Tuning an antibody against an Intestinibacter DUF5776 domain

The target was a DUF5776 domain-containing protein from Intestinibacter, possibly just one domain of it. Its site was a patch of beta strands and loops, mixing hydrophobic and charged side chains.

Target sequence: MASKTEYLRIISDSVNIHSSADFNSSSVVGKVKKGDVFTIAQKIERTGTDMYKLKSGVYITASTKYVEVFER

Starting antibody Fv: VH: EVQLVQSGAEVKKPGESLKISCKGSGYSLTNSVIGWVRQMPGKGLEWMGIIYVADSLARYSPSFQGQVTISADKSISTAYLQWSSLKASDTAMYYCARQGILGGKLALDIWGQGTMVTVSS VL: DIQMTQSPSTLSASVGDRVTITCRASQSISNNLAWYQQRPGKAPKLLIYKASSLQSGVPSRFSGSGSGTEFTLTISSLQPDDFATYYCQHSAGFLSPFTFGQGTKVEIK

In silico complex, binder last:
């Protein structure tokens, strides 16, 4: 029985990509667009909004306002 | 000794197809962002497109959108640049390069050796 | 689109000279600027990233400075291997376009 992989899809017009697991403007290293799909490497639990780490090592918000999670 | 190793030089005629490769050596490019850069003879560097290999998410320069296909096969640590129909104006050196991302670098920190493509009647 | 303009296009220099190359962005790019060296017949090589950070393995005679719209690459004492073409480059971010300057060729005097 193969384990399922979790993905996220961008559901807002754009979302910031961060170089570290924080929402500081100084950590913003790009933006991704509605419809983009990424593999989730790790969920990062935070006091506020959680983040997802991507396989490239960058971070994105876990807020369901901006992303939706699904499996395959 | 992390390298990007590109396929060999090509001599082609207008109208022929071509697929050139860029393979990670000493590391896997599966989690990497790989860019393709054109250098026409005696000219500067031009960005063609970029691919996030892990999710096969490619983006193209407006000048190259619809002109080339960027793809990858992560199982063999390889990215590709492909033309369906070459033109003489495609004669150039083509580089692949890795976008370093850690620490907000956002620079091309590993370059392939280049693939010379010559398209002539 | 952001345009990157280098000056000069070509310069002649001797071994031991201090060389300064300038890159101007058409709008503020903060410190999101890299410098590359391309020797004749070779692939480009990263020298400087984030305007002033020296890439691993690059000699300390290379330095970068600037932010916003004006950036400078300096070679404190030119060596024979430094006769090459230098490019500045901006990236807007992850999976974003790379915009190169037109290049500066450093030639032997």
């Amino acid at each position: 029985m193969a384990s399922k992989t979790e993905y996220l899809r961008i559901i807002s017009d754009s979302v910031n990509i961060h170089s570290s697991a924080d929402f500081n403007s100084s950590s913003v290293v790009g933006k991704v667009k509605k419809g983009d799909v990424f593999t989730i490497a790790q969920k990062i639990e935070r006091t506020g909004t959680d983040m997802y780490k991507l396989k490239s090592g960058v971070y994105i918000t876990a807020s369901t306002k901006y992303v939706e999670v699904f499996e395959r | 000794e992390v390298q990007l190793v590109q396929s060999g030089a090509e001599v082609k005629k207008p109208g022929e197809s071509l697929k050139i490769s860029c393979k990670g050596s000493g590391y896997s490019l599966t989690n990497s962002v790989i860019g393709w850069v054109r250098q026409m003879p005696g000219k500067g560097l031009e960005w063609m497109g970029i691919i996030y290999v892990a999710d096969s998410l490619a983006r193209y320069s407006p000048s190259f959108q619809g002109q080339v296909t960027i793809s990858a096969d992560k199982s063999i640590s390889t990215a590709y640049l492909q033309w369906s129909s070459l033109k003489a104006s495609d004669t150039a050196m083509y580089y692949c390069a890795r976008q370093g991302i850690l620490g907000g670098k956002l620079a091309l920190d590993i370059w392939g050796q280049g693939t010379m493509v010559t398209v002539s009647s | 689109d952001i345009q990157m303009t280098q000056s000069p296009s070509t310069l002649s220099a001797s071994v031991g000279d201090r060389v300064t190359i300038t890159c101007r962005a058409s709008q503020s790019i903060s410190n999101n600027l890299a410098w590359y060296q391309q020797r004749p017949g070779k692939a480009p090589k990263l020298l400087i990233y984030k305007a002033s950070s020296l890439q691993s393995g690059v000699p300390s005679r290379f330095s970068g400075s600037g932010s916003g719209t004006e950036f400078t690459l300096t070679i404190s004492s030119l060596q024979p291997d430094d006769f090459a073409t230098y490019y500045c480059q901006h990236s807007a971010g992850f999976l974003s376009p790379f915009t190169f300057g037109q290049g500066t060729k450093v030639e032997i005097k």

All structures and outcomes here were computed predictions, not measurements. HC and LC mark the antibody's heavy and light chains, each numbered sequentially, and residues without either label belong to the target.

At the start, the second HC binding loop lay across D36, F38, T39, K55 and S56. HC N31 touched K55, HC L106 touched V29, and LC F94 sat among I17, V32, F38, S56 and V58.

1. When HC Y to S at position 52 was introduced, the predicted complex was tighter. The tyrosine had rested against F38 and S56 and hydrogen-bonded to the K55 and S56 backbone, whereas serine only grazed S56. These losses did not explain the gain, but the design became the current lead.

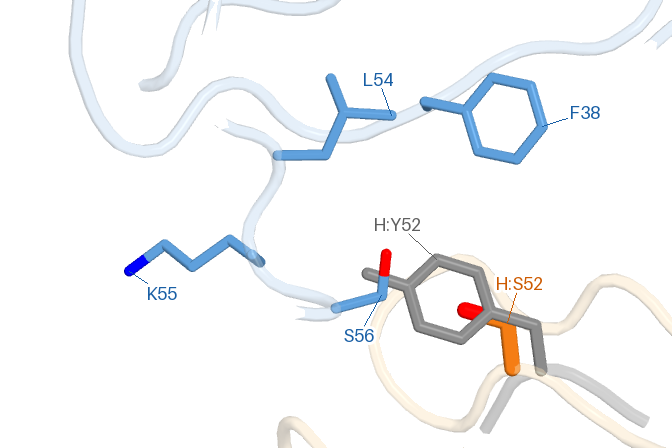
HC Y to S at position 52 near F38, K55 and S56, with the old side chain gray, the new one orange and target residues blue. Here and below, any dashes link polar atoms that lie close in one sampled model; a bond that most other predictions lack is treated as absent in the text.

2. HC L to I at position 106 with LC F to M at 94, compared with the current lead, produced far looser predicted binding. No reliable pose emerged. Both original residues had touched V29, and LC F94 had also hydrogen-bonded to it, backbone to backbone. Flexible methionine may have replaced the flat ring poorly, though either swap could have been responsible.

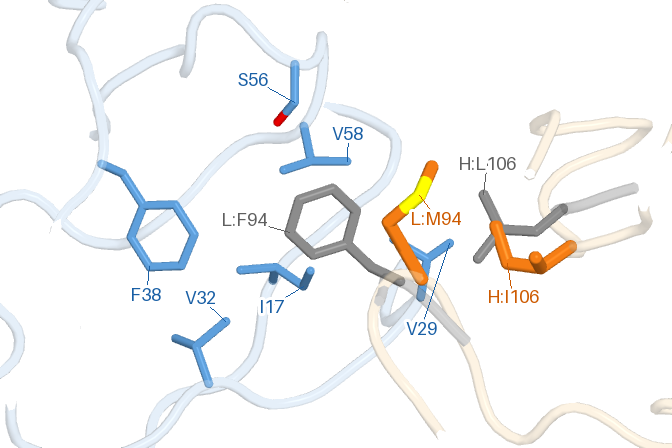
LC F to M at 94 and HC L to I at 106, with I17, V29, V32 and F38.

3. In this binder, four swaps (HC N to Q at 31 and I to T at 101, LC F to Y at 94 and L to Q at 95) sharply reduced predicted binding. The antibody had no dependable placement. Three swaps added polarity to hydrophobic residues, including LC L95 against F38, but their effects could not be separated.

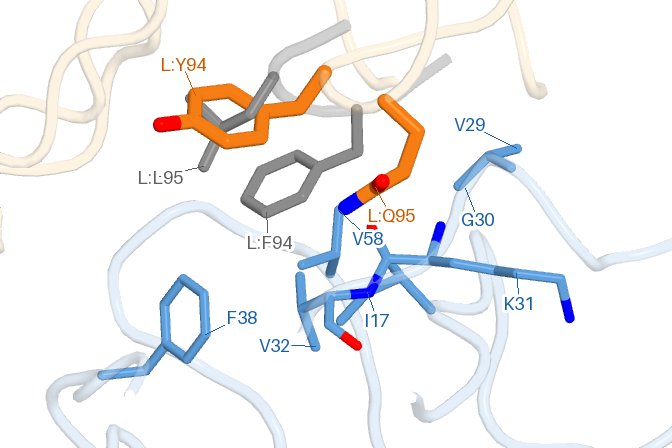
LC F to Y at 94 and L to Q at 95, overlaid on the earlier pose near I17, V32 and F38.

4. Consider HC N to D at 31, D to L at 55 and R to E at 59, plus LC F to V at 94, which greatly worsened predicted binding. The pose became uncertain. Leucine could not supply HC D55's side-chain hydrogen bonds to T39, and glutamate reversed the charge that had paired with D36, so there were several plausible causes.

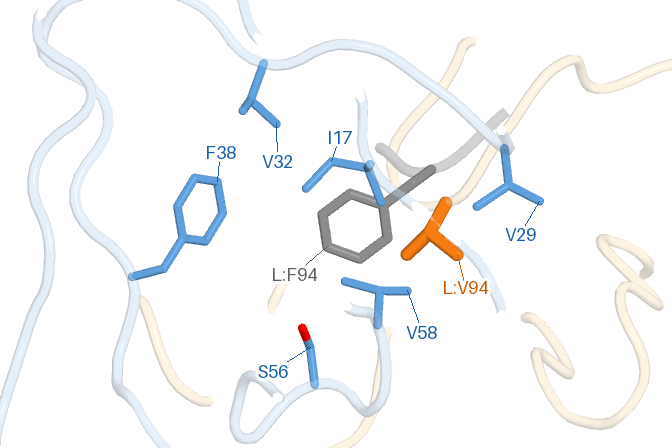
LC F to V at 94, overlaid on the earlier pose beside I17, V32, F38 and V58.

5. A swap in the second HC loop, L to I at position 57, left predicted binding about as it was. Leucine had touched D36 and F38, while isoleucine kept only F38. Either side chain apparently covered that ring well enough here, and the current lead stayed.

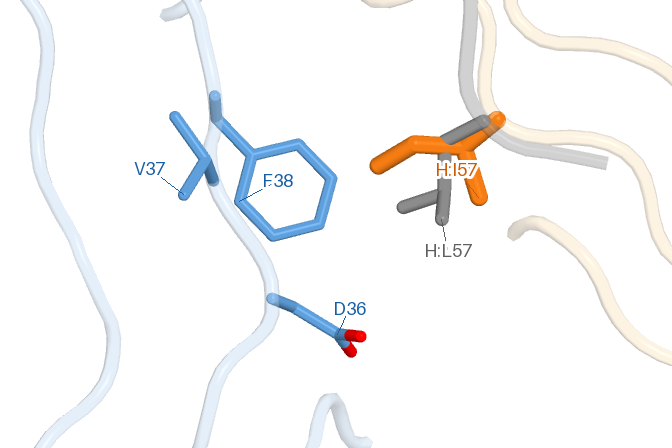
HC L to I at 57 beside D36, V37 and F38.

6. If HC V to Q at 33, A to L at 54 and L to R at 106 were combined with LC F to L at 94, binding would be severely compromised, the prediction suggested. No credible pose was found. Arginine brought charge to the position that had met hydrophobic V29, and leucine removed the LC ring, but neither was tested alone.

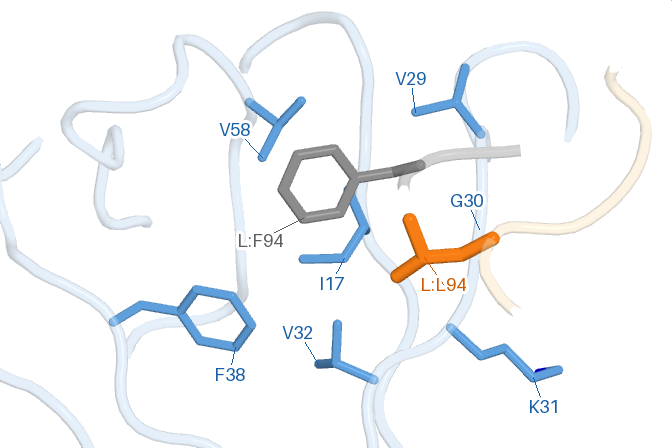
LC F to L at 94, overlaid on the earlier pose near I17, V29, V32 and F38.

7. When HC N to S at 31 and LC F to H at 94 were introduced, the modelled complex was much weaker. Its pose was unresolved. Histidine's smaller, polar ring may have suited the greasy patch around I17 and V58 poorly, or the shorter serine may have missed K55.

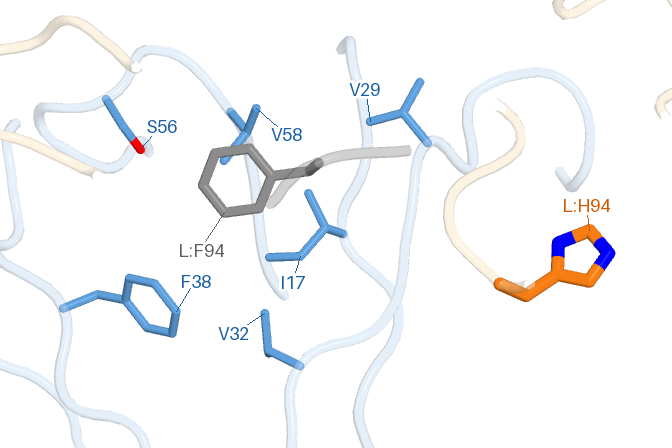
LC F to H at 94, overlaid on the earlier pose among I17, V32, F38 and V58.

8. Against the current lead, HC R to S at 59 with LC F to W at 94 gave far looser predicted binding. Tryptophan kept the phenylalanine's contacts, but serine gave up the D36 salt bridge and made no stable contact of its own. LC L95 also left F38. Losing D36 was a plausible cause, although the bulkier ring could have contributed.

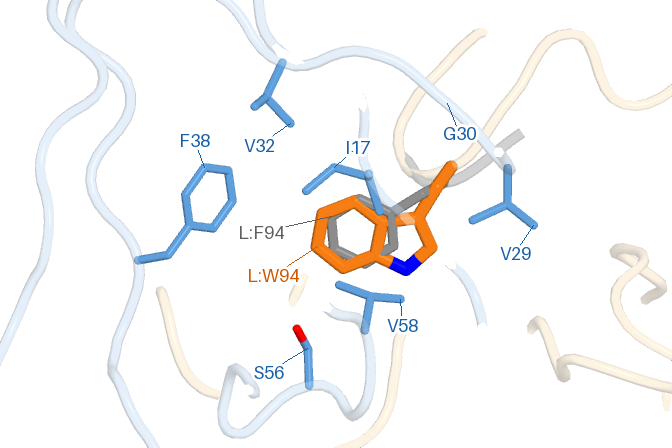
LC F to W at 94 with I17, V29, V32, F38 and V58.

9. HC A to D at 54, G to L at 104 and L to T at 106, together with LC F to L at 94, cut predicted binding heavily. No trustworthy pose remained. HC G104 had skimmed S19 and V29, where leucine might have been crowded, while threonine offered V29 less hydrophobic surface.

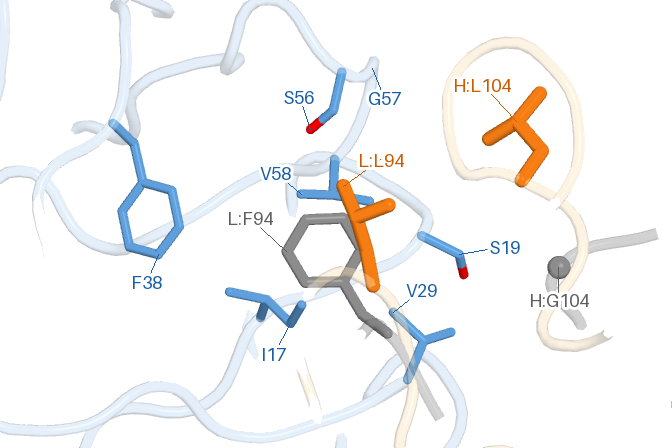
LC F to L at 94 and HC G to L at 104, with I17, S19, V29 and F38.

10. Consider next HC A to E at 54 and D to E at 55, with LC I to V at 29 and A to T at 92, which left expected binding roughly unchanged. HC E54 gained a hydrogen bond to T39, while HC E55 kept only the one to its backbone, perhaps an even trade. LC V29 made no lasting contact, and LC T92 just brushed V29 and G30. The swaps were not kept.

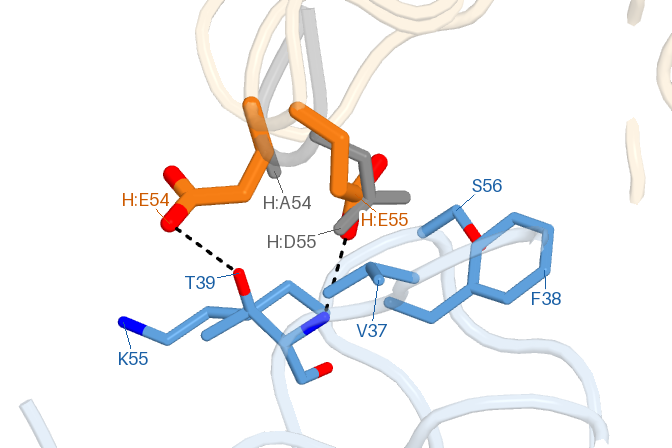
HC D to E at 55 and A to E at 54, near F38, T39 and K55.

11. Swaps across three loops (HC S to Y at 52, L to I at 57 and G to A at 100, plus LC F to Y at 94) strengthened predicted binding. The interface rearranged. LC Y94 left the hydrophobic patch for V28, and LC L95 came off F38, while the restored HC Y52 met I17 and F38. HC I57 held D36 and F38, and HC A100 made no stable contact. Elsewhere, HC I101 reached S19 and HC K105 hydrogen-bonded to the S26 backbone. One ring may have taken over from another, but no swap could be credited alone. All four entered the current lead.

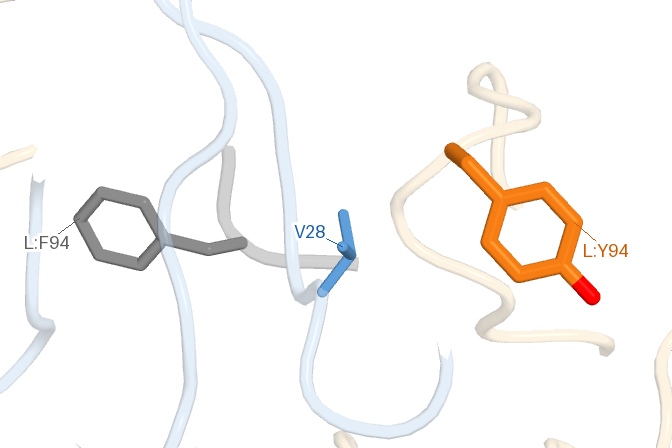
LC F to Y at 94 near V28, with the old binder overlaid on the new pose.

12. If HC R to H at 59 and LC S to N at 91 were made, binding would be improved, according to the prediction. Arginine had paired with D36 but placed its positive charge near K33. Histidine hydrogen-bonded to D36 and nestled against V32 and K33, plausibly keeping the useful partner with less repulsion. LC N91 newly grazed V29, and HC Y52 traded I17 for S56. Both swaps were carried into the current lead.

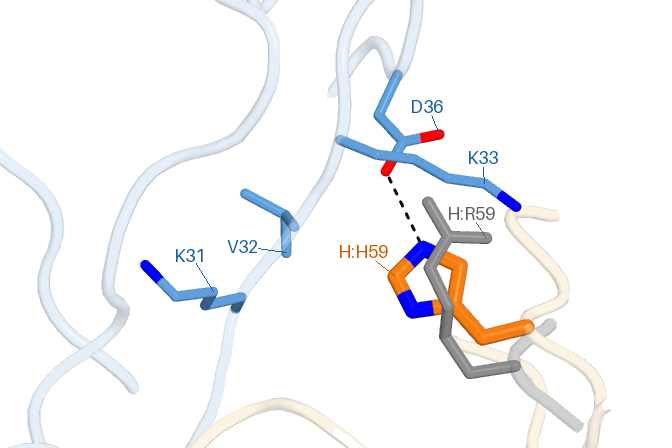
HC R to H at 59 beside V32, K33 and D36.

13. When HC Y to S at 52 and L to V at 106 were introduced, the predicted complex was far weaker. It had no convincing pose. Serine had helped in design 1, but LC F94 had covered F38 and S56 then. The HC ring may have mattered more now, or valine may have fallen short of V29.

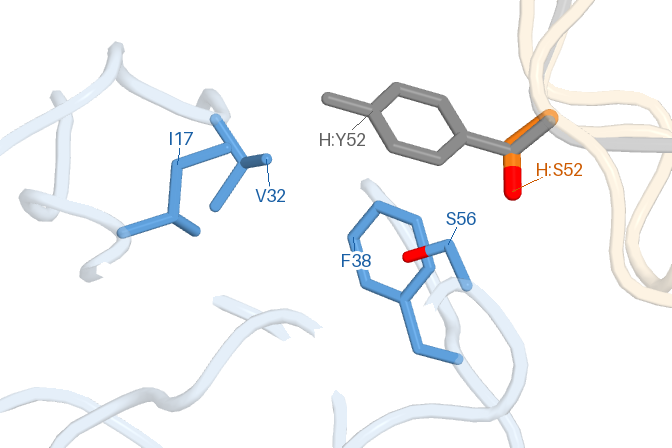
HC Y to S at 52, overlaid on the earlier pose near F38 and S56.

14. HC A to Y at position 54, compared with the current lead, produced about equivalent predicted binding. Tyrosine kept K55 and added T39, and HC N31 gained a hydrogen bond to the K55 backbone. However, HC H59 lost K33, and HC Y52 moved from S56 to I17. The position seemed to have spare room, and alanine stayed.

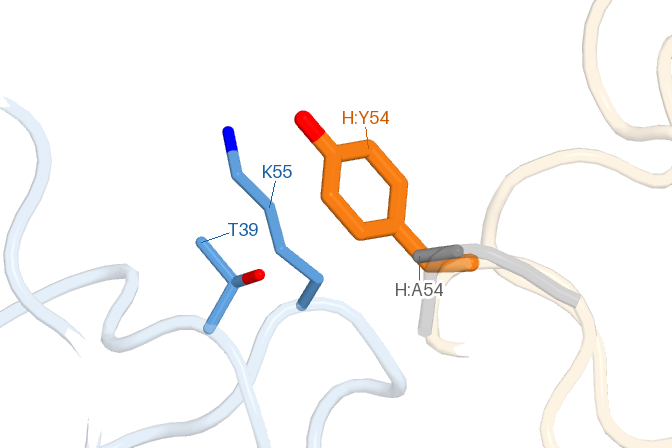
HC A to Y at 54 next to T39 and K55.

15. In this binder, HC I to L at position 57 reduced predicted binding. Both residues touched D36 and F38, but with leucine, HC D55 no longer nestled against T39, nor HC H59 against K33. Given the tie in design 5, isoleucine's branching may have helped seat its neighbours only in the later interface.

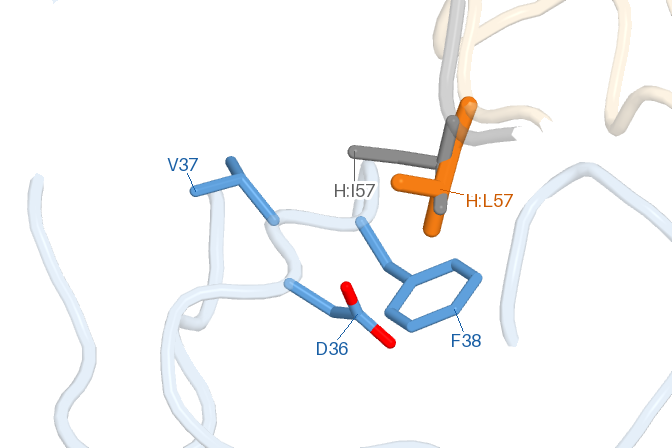
HC I to L at 57 beside D36, V37 and F38.

16. Consider HC I to W at 57 and L to I at 106, with LC G to T at 93 and Y to D at 94, which greatly worsened predicted binding. The pose could not be established. In the current lead, LC Y94 lay along G30 and K31, and aspartate removed that broad surface. Tryptophan and threonine also added bulk, leaving the cause open.

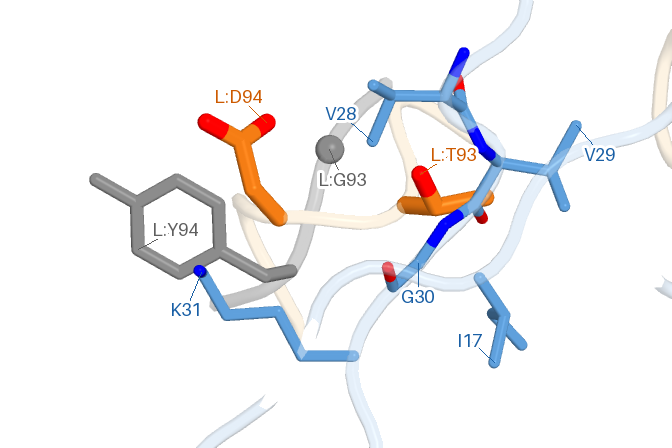
LC Y to D at 94 and G to T at 93, overlaid on the earlier pose near V29, G30 and K31.

17. Paired swaps in the second HC loop, Y to N at 52 and I to L at 57, weakened predicted binding drastically. No reliable pose survived. Leucine alone had cost less and kept a pose, so losing the ring against F38 and S56 probably added to the damage.

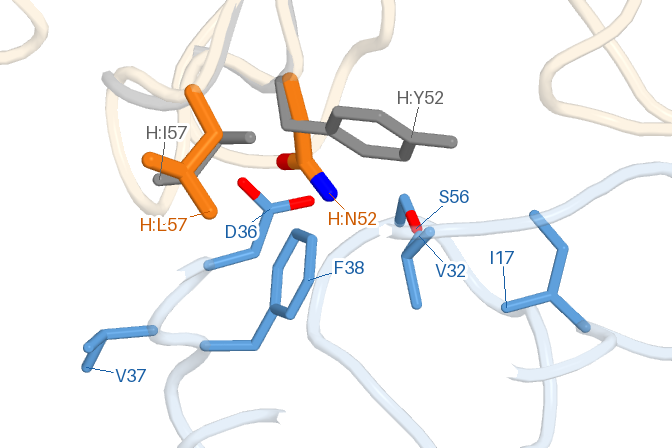
HC Y to N at 52 and I to L at 57, overlaid on the earlier pose near D36, F38 and S56.

Design 12 was the best overall, with a confidently modelled interface and predicted binding far better than the start's. It carried HC L to I at 57, R to H at 59 and G to A at 100, plus LC S to N at 91 and F to Y at 94.

Final sequence: VH: EVQLVQSGAEVKKPGESLKISCKGSGYSLTNSVIGWVRQMPGKGLEWMGIIYVADSIAHYSPSFQGQVTISADKSISTAYLQWSSLKASDTAMYYCARQAILGGKLALDIWGQGTMVTVSS VL: DIQMTQSPSTLSASVGDRVTITCRASQSISNNLAWYQQRPGKAPKLLIYKASSLQSGVPSRFSGSGSGTEFTLTISSLQPDDFATYYCQHNAGYLSPFTFGQGTKVEIK

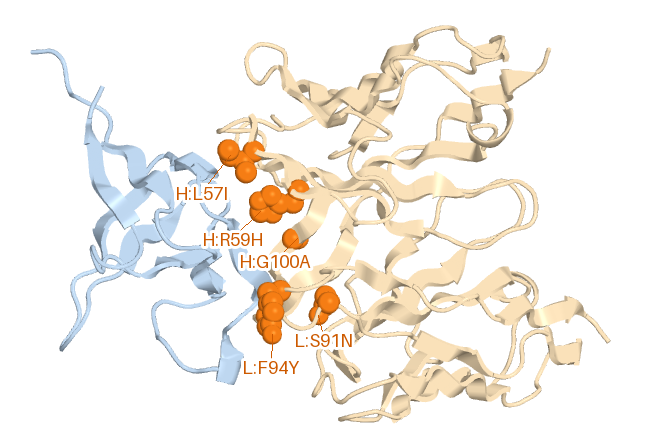
The final complex, with the target pale blue, the binder pale orange and side chains that differ from the start as orange spheres.

The predictions favored hydrophobic cover for F38, supplied in the final interface by an aromatic HC Y52 and a branched HC I57. Around it, they favored hydrogen-bonding partners: HC D55 for T39, and HC H59 for D36, without a full positive charge beside K33. The third HC loop added hydrogen bonds to S19 and S26 and set HC L106 against V29, while LC Y94 covered G30 and K31. HC position 54 tolerated larger side chains.

The predictions argued against leaving D36 unpartnered, removing the HC Y52 ring from the later interface, replacing HC L106, or putting anything but F or Y at LC 94. Those warnings all came from combined swaps, so none was proof against a single residue.